Substitutions in a minibinder against a Rickettsiella PDDEXK-like protein

The target was the putative exodeoxyribonuclease 8 PDDEXK-like domain-containing protein from Rickettsiella.

Target sequence, possibly a single domain of the protein: MLKIIASEKIINPGIYNLSPEAYHQGPGISRSGLMAFKRSPYHYWYKHLNPDYISEPATPAQILGNALHTYILEPDEFEKRYFVVPKFNKVTKEGKERWQKIKSELGKKETLSIHQYQTLQHMAASLKKNKLALQLIEKAEIEQSLYWTDPDTGILCKCRPDILRNNLVCDLKTAQDGCPRSFQYAAFDYGYYIQAAMIQEALKHLKQKIIKDFLFLVIEKSPPFVISVYQLDQTSLEQGRYEFKTLLRRYQQCLETNDWPSYEIQEISLPRFAYT

Starting sequence of the 71-residue minibinder: MSSDAAKITDEGGDIVGATADEANASLLDILESGEHEELTESWRDIFADEDFAEALREAVAQARRDADDDS

A model of the two together, with the target as the first chain:
């Protein structure tokens, strides 16, 4: 039985209540890791496996999206993870001193501006008007971290469904534009259909059940803060399964050979819309 | 067609709405018509929750009162 050469000391397969930091920094390949690998094995290696890589700070959009997940799904954790910075003049001597004192007392907390916090409050208020959204959250297991070993490749995989119900999974997504067409493109570009397939596979191995209903709860981050609920169709879920398994085999090959190719030499074409 | 489950999209779902009031009304219509019984078990479980059904009825009733006050 061929062992993966670069295997790390690893969390055992199972279901865990991990902080977001412990989940993301921990072992196992996630959907986001597989999507980076799909784009470019070399760029995945550079960012995730290169010991010389220096991580970049989170962008404001990433901070807002992460804060929303905590604010909506784990409200008791919000003040442990985030500090809302009061409005004050930071260019005066007194303001600079106040800001330095705040920074010295933050610990590991991420900061939010008043504007970001007000945005979260508006999004939450909009969500409370949508009774399906409330129902999906209230009767669910929240932010569970699922770890399993793929039996075909021996690779440790992880996923973190936002909302896990007995026979249904729902993931919370922020969007600038939540309309169906925009979301269809996002689901393809970010691999949400692969994410759904990974969650299905995880639950098959960990709970011996096959969940087929995958929802996205989409919350716009600008007025009017529209809430949309979309369901992934079965054809897209099946495509996600095929791509997940294909990507894992390619990933296994890269791990075994320590060969992480970049973009292949190839012919390119204009996109379809250029040919009107 | 993928329609053994309820389609909750604007592409084919009767529960699609641009506003929360429209979405709640569509969901209540599905519940009261019995169409939810043709959905997957997971969806039937959601609609079987009496607290959810009451929340839908109250939300729709409130929206109708608000619309009457605006006329």

All structures and binding effects described here were computed rather than measured, and experiments might show otherwise.

1. The substitution p.Ile46Asp, in helix 2 of the binder, produced a large predicted loss against the starting design. Ile46 had lain in light contact with target Leu132, Gln135, Leu136, Arg165 and Leu168, whereas the aspartate variant could not be placed reliably on the target. A carboxylate is costly to remove from water, and this leucine-rich patch probably offered too little compensation, despite the nearby arginine. The starting design remained the running best.

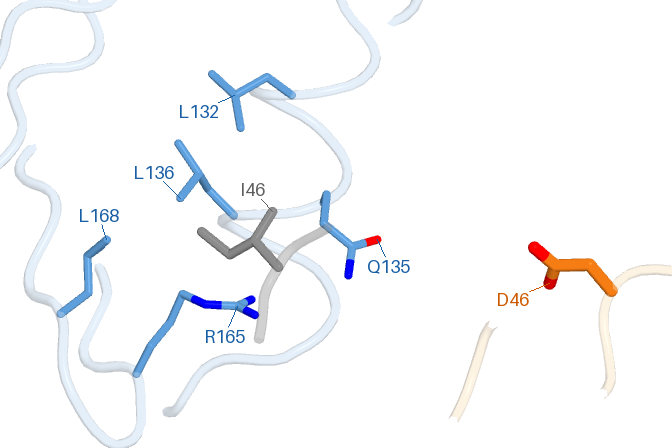
The p.Ile46Asp variant laid onto the earlier design's pose, with the old side chain in gray, the new one in orange, and target Leu132, Gln135, Leu136, Arg165 and Leu168 in blue. Here and below, any dashes link polar atoms that lie close in one sampled model; the text follows the consensus of the predictions, so the two can differ.

2. At the same position, p.Ile46Leu came out about level with the running best and was not retained. Leucine packed against target Leu136 and Arg165, which isoleucine had only grazed. Closer contact brought no predicted advantage, suggesting that the nonpolar character of this side chain mattered more than its branching.

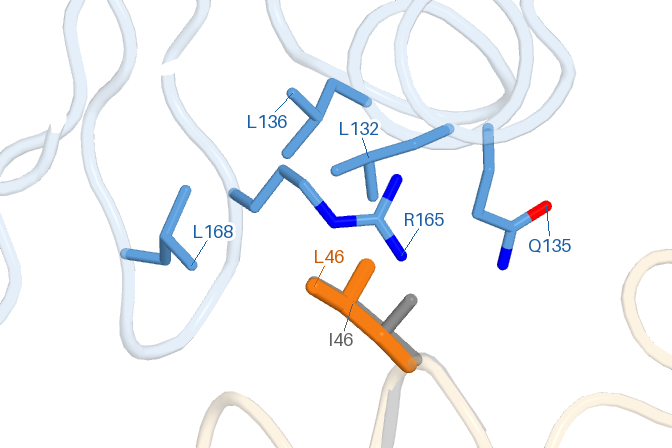
The p.Ile46Leu substitution beside target Leu132, Gln135, Leu136, Arg165 and Leu168.

3. In binder helix 3, p.Phe52Leu was computed to be strongly unfavorable and was dropped. The phenylalanine ring had rested against target Lys131, Leu132 and Gln135; with leucine, no dependable bound arrangement emerged. Both residues are hydrophobic, so the loss probably reflected shape, with the shorter, branched side chain fitting poorly where a flat ring had lain.

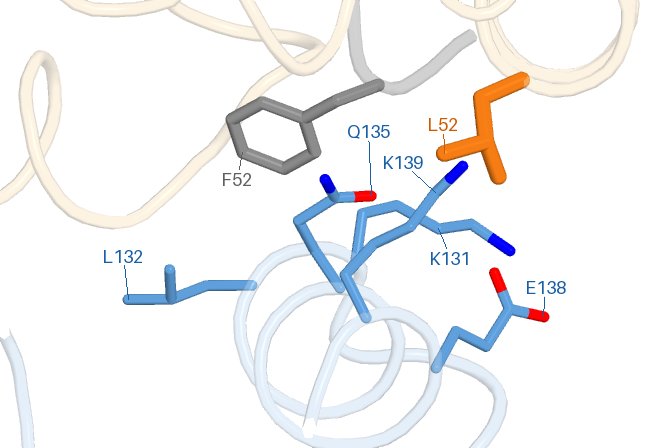
The p.Phe52Leu variant laid onto the earlier design's pose, with target Lys131, Leu132, Gln135, Glu138 and Lys139.

4. The p.Phe52Tyr variant came out behind in the prediction, leaving the running best unchanged. Tyrosine kept the ring and packed against the same target residues, Lys131, Leu132 and Gln135, so the contacts did not explain the loss. One possibility was that the added hydroxyl became partly buried without finding a hydrogen-bond partner.

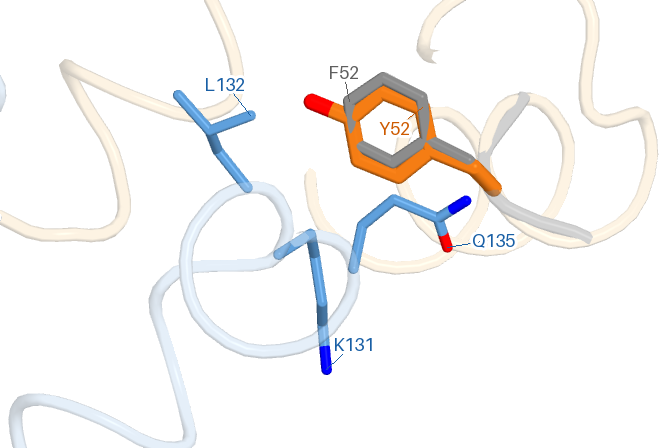
The p.Phe52Tyr substitution with target Lys131, Leu132 and Gln135.

5. In binder helix 2, p.Ser42Gly gave a predicted gain and entered the running best. Serine had packed against target Asn167, Leu168 and Asp213 and hydrogen-bonded to Asp213. Glycine gave up that packing but bonded to Asp213 through its backbone. Elsewhere, binder Glu41 gained packing and a hydrogen bond with target Asn167, and binder Thr9 came against target Gln231. Removing the side chain may have let neighboring residues settle more closely onto the target in this particular design.

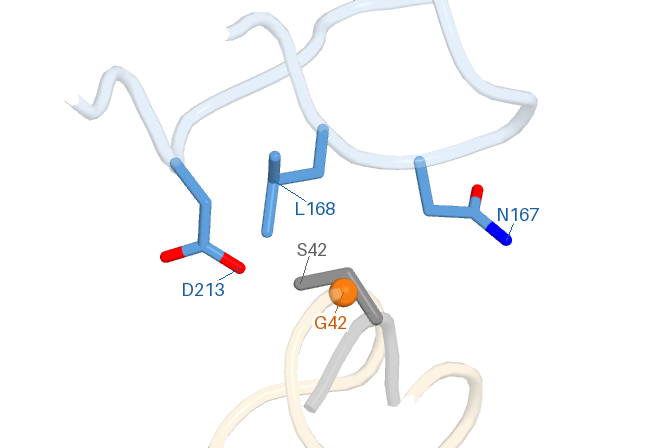
The p.Ser42Gly substitution with target Asn167, Leu168 and Asp213.

6. Made on the Gly42 design, p.Asp14Leu in binder strand 2 was computed to be favorable and was carried forward. Aspartate had made no consistent target contact, whereas Leu14 formed a backbone hydrogen bond to target Gln231. Binder Val16 gained packing on target Leu132 and a backbone-to-backbone hydrogen bond with target Val229, while binder Glu11 bonded to the backbone of target Gln234. Binder Thr9 lost its packing on target Gln231, and binder Gly42 its bond to target Asp213. Since the new bond at position 14 used the main chain, the side chain probably acted indirectly. Leucine suits a β-strand better than aspartate and carries no charge, which may have helped the binder strand pair with the target's.

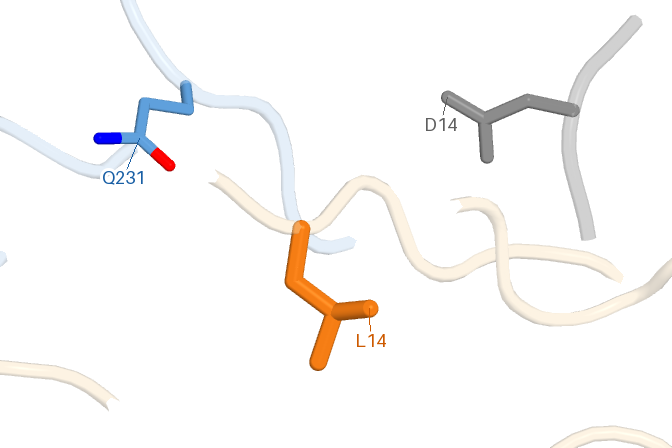
The p.Asp14Leu substitution near target Gln231, with the old binder laid onto the new pose.

7. The loop substitution p.Ala18Gly came out ahead in the prediction and joined Gly42 and Leu14 in the running best. Alanine and glycine both merely brushed target Val226 and Ile227, so the contacts offered no explanation. Glycine can adopt backbone angles that are strained for other residues, and it may have eased the connection between binder strand 2 and helix 1.

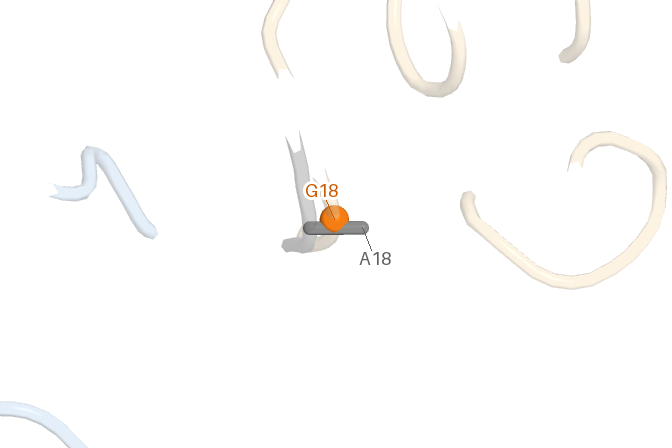
The p.Ala18Gly substitution, with no target residue close enough to be drawn.

8. With p.Asn24Asp, in binder helix 1, the design fell far behind in the prediction, and Asn24 was kept. Asparagine had hydrogen-bonded to the backbone of target Lys129 and Lys131 and packed against Lys131. Aspartate preserved only the packing, and binder Trp43 also lost its packing on target Leu168. The asparagine amide can donate hydrogen bonds to backbone carbonyls, whereas the similarly sized carboxylate cannot, making loss of the donor the likely cause.

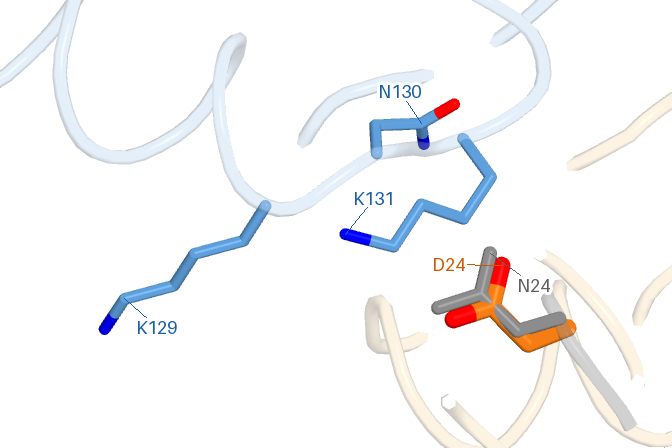
The p.Asn24Asp substitution beside target Lys129, Asn130 and Lys131.

9. Further along helix 1, p.Ile30Leu left the prediction essentially unchanged and was not adopted. Neither side chain maintained contact with the target. Exchanging one aliphatic isomer for another presumably did little to disturb the binder's own fold.

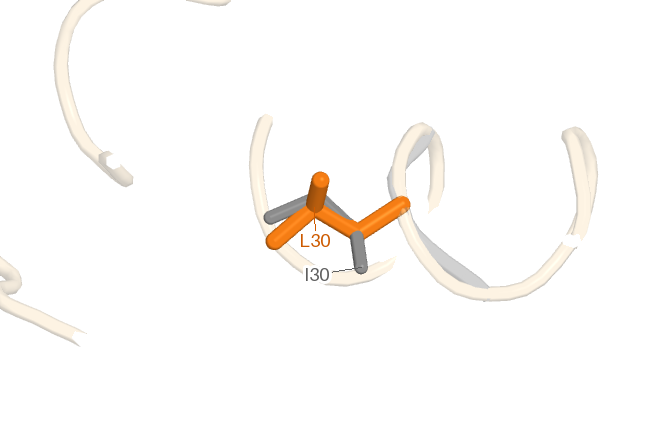
The p.Ile30Leu substitution, with no target residue near enough to appear.

10. The reversion p.Gly42Ser was computed to be neutral, so the running best kept glycine. Gly42 had by then only slight contact with target Asn167, Leu168 and Asp213. Serine packed against these residues and hydrogen-bonded to Asp213 and the Asn167 backbone. However, binder Glu41 lost its packing and binder Asp45 its hydrogen bond with target Asn167, and binder Asp49 no longer packed on target Gln135. These changes may have offset one another. The earlier advantage of glycine was thus no longer apparent once Leu14 and Gly18 were in the binder.

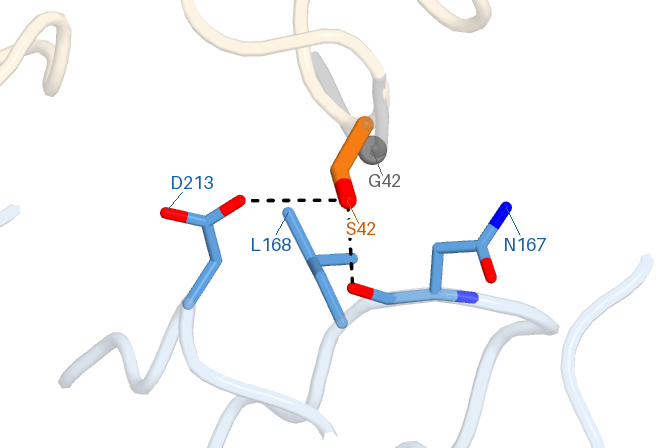
The p.Gly42Ser substitution with target Asn167, Leu168 and Asp213.

11. In helix 3, p.Phe52Gln resulted in a predicted loss and was set aside. Glutamine still packed on target Gln135 and added a hydrogen bond to target Glu138, but lacked the ring's contacts with target Lys131 and Leu132. The backbone of binder Ile46 gained a hydrogen bond to target Gln135, while binder Asp49 lost both its bond and its packing there. Binder Glu41 also lost its packing on target Asn167. The new polar contacts apparently could not replace the fit of the ring. Hydrophobicity alone seemed an insufficient explanation, since leucine had caused a larger loss, albeit in an earlier design.

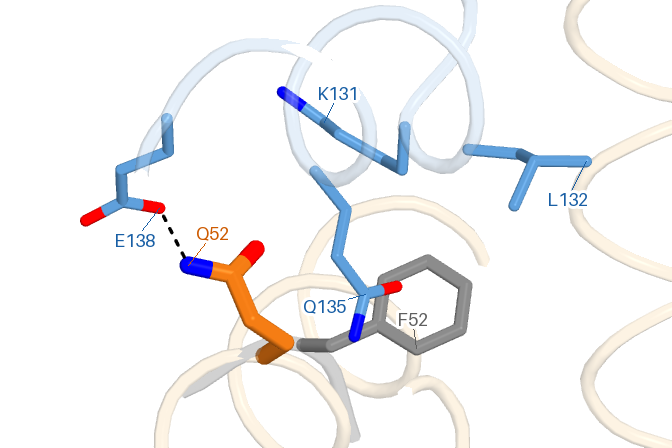
The p.Phe52Gln substitution with target Lys131, Leu132, Gln135 and Glu138.

12. The p.Ile15His variant, altered in strand 2, was on a par with the running best in the prediction and did not replace it. Histidine retained isoleucine's packing on target Tyr230, added packing on target Gln231 and hydrogen-bonded to that residue's backbone. The cost of drawing a polar ring out of water may have cancelled the value of the added contacts.

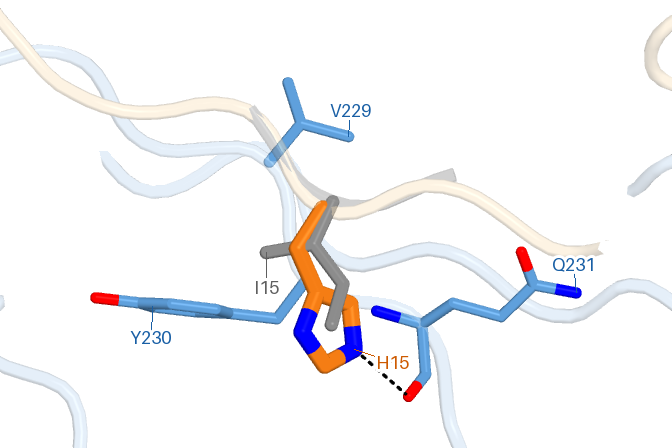
The p.Ile15His substitution alongside target Val229, Tyr230 and Gln231.

13. In the binder loop before helix 2, p.Thr40Ser made no appreciable predicted difference, and threonine stayed. Thr40 had both packed against and hydrogen-bonded to target Asp213, while serine kept only the bond. The threonine methyl group therefore appeared dispensable. Because both residues carry a hydroxyl, the value of the bond itself went untested.

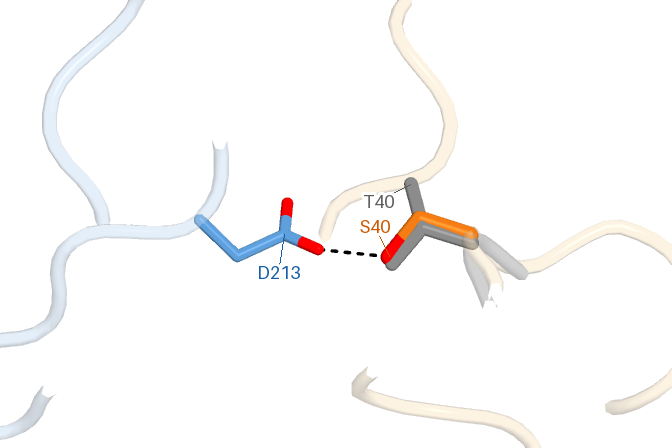
The p.Thr40Ser substitution next to target Asp213.

14. The substitution p.Gly13Ser, in binder strand 2, was computed to be highly unfavorable and was discarded. Glycine had only skimmed target Gln231, and serine formed a hydrogen bond to it. Binder Glu11, however, lost its packing on target Asp233 and Gln234 and its bond to the Gln234 backbone. A side chain at position 13 may have crowded the target strand or altered the local backbone, displacing the adjoining binder loop.

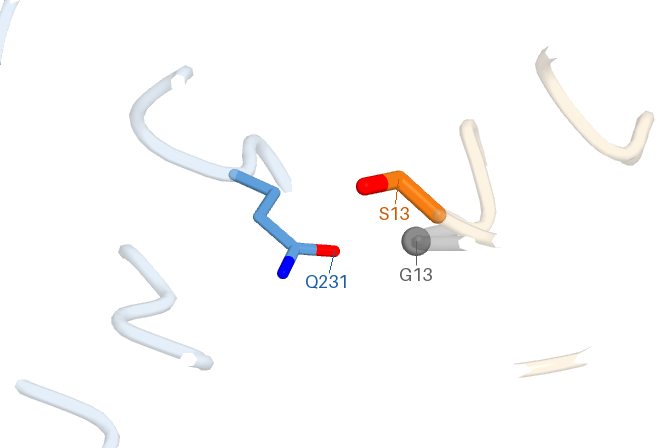
The p.Gly13Ser substitution next to target Gln231.

15. For p.Gly42Ala, in helix 2, the prediction showed neither a clear gain nor a clear loss, and glycine was retained. The added methyl group turned marginal contact with target Asn167, Leu168 and Asp213 into packing, while binder Glu41 lost its packing on Asn167. As with serine in this background, contact at position 42 seemed to be traded for contact nearby.

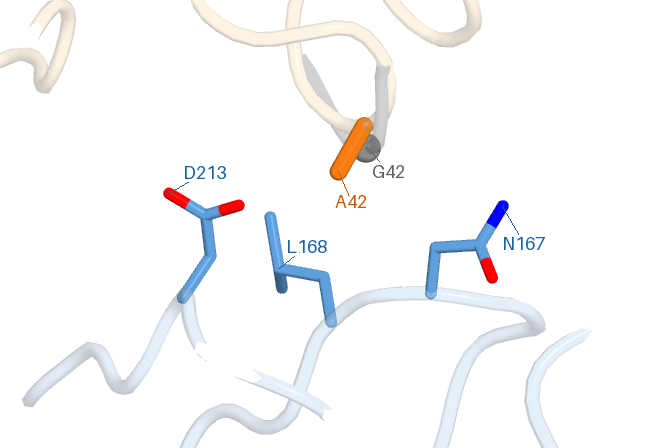
The p.Gly42Ala substitution with target Asn167, Leu168 and Asp213.

16. Also in helix 2, p.Ile46Val came out about even in the prediction and was not carried forward. Valine packed on target Arg165, whereas isoleucine had loosely touched target Leu132, Gln135, Leu136, Arg165 and Leu168. Together with the leucine and aspartate variants, this suggested a site that accepted aliphatic side chains of differing shape but was poorly suited to a negative charge.

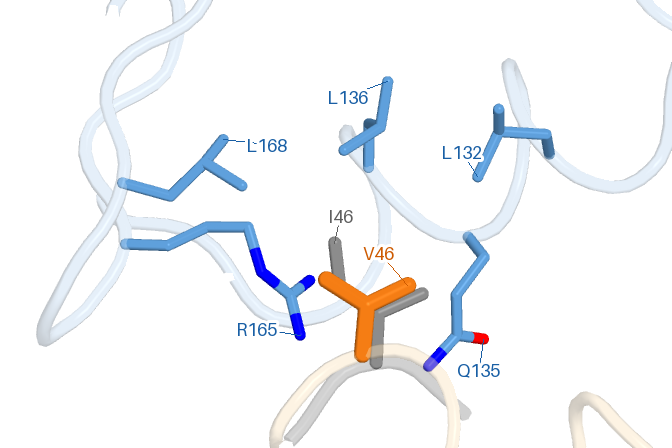
The p.Ile46Val substitution beside target Leu132, Gln135, Leu136, Arg165 and Leu168.

The best design overall was variant 7, which combined p.Asp14Leu, p.Ala18Gly and p.Ser42Gly. It came out far ahead of the starting design in the prediction, and its interface was modelled with confidence.

Final sequence: MSSDAAKITDEGGLIVGGTADEANASLLDILESGEHEELTEGWRDIFADEDFAEALREAVAQARRDADDDS

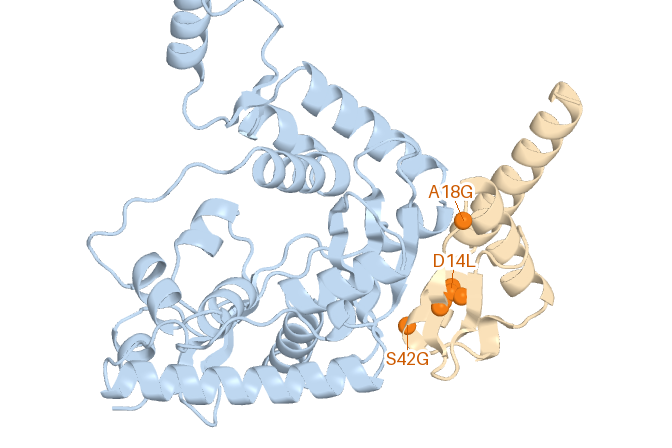
The whole final complex, with the target in pale blue, the binder in pale orange and the side chains that differ from the start as orange spheres.

The predictions favored a binder that laid a strand along target Val229 to Gln231. On the binder, this meant leucine rather than aspartate at position 14, with Val16 pairing with the target backbone and Glu11 reaching target Asp233 and Gln234. Glycine was preferred to serine at binder position 13 and to alanine at position 18. In the binder's helices, the predictions favored an amide donor, Asn24, facing the backbone of target Lys129 and Lys131, and an unsubstituted aromatic ring, Phe52, against target Lys131, Leu132 and Gln135. Binder Trp43, against target Leu132, Leu168 and Leu215, and binder Asp49, in a salt bridge with target Lys139, also formed part of the modelled interface, although neither was varied.

Other binder positions were more permissive in the predictions: isoleucine, leucine or valine served at 46, threonine or serine at 40, isoleucine or histidine at 15 and, in the final background, glycine, alanine or serine at 42. The predictions argued against aspartate at positions 14, 24 and 46, against leucine, tyrosine or glutamine at 52, and against gaining a local hydrogen bond at the expense of neighboring contacts, as serine did at 13.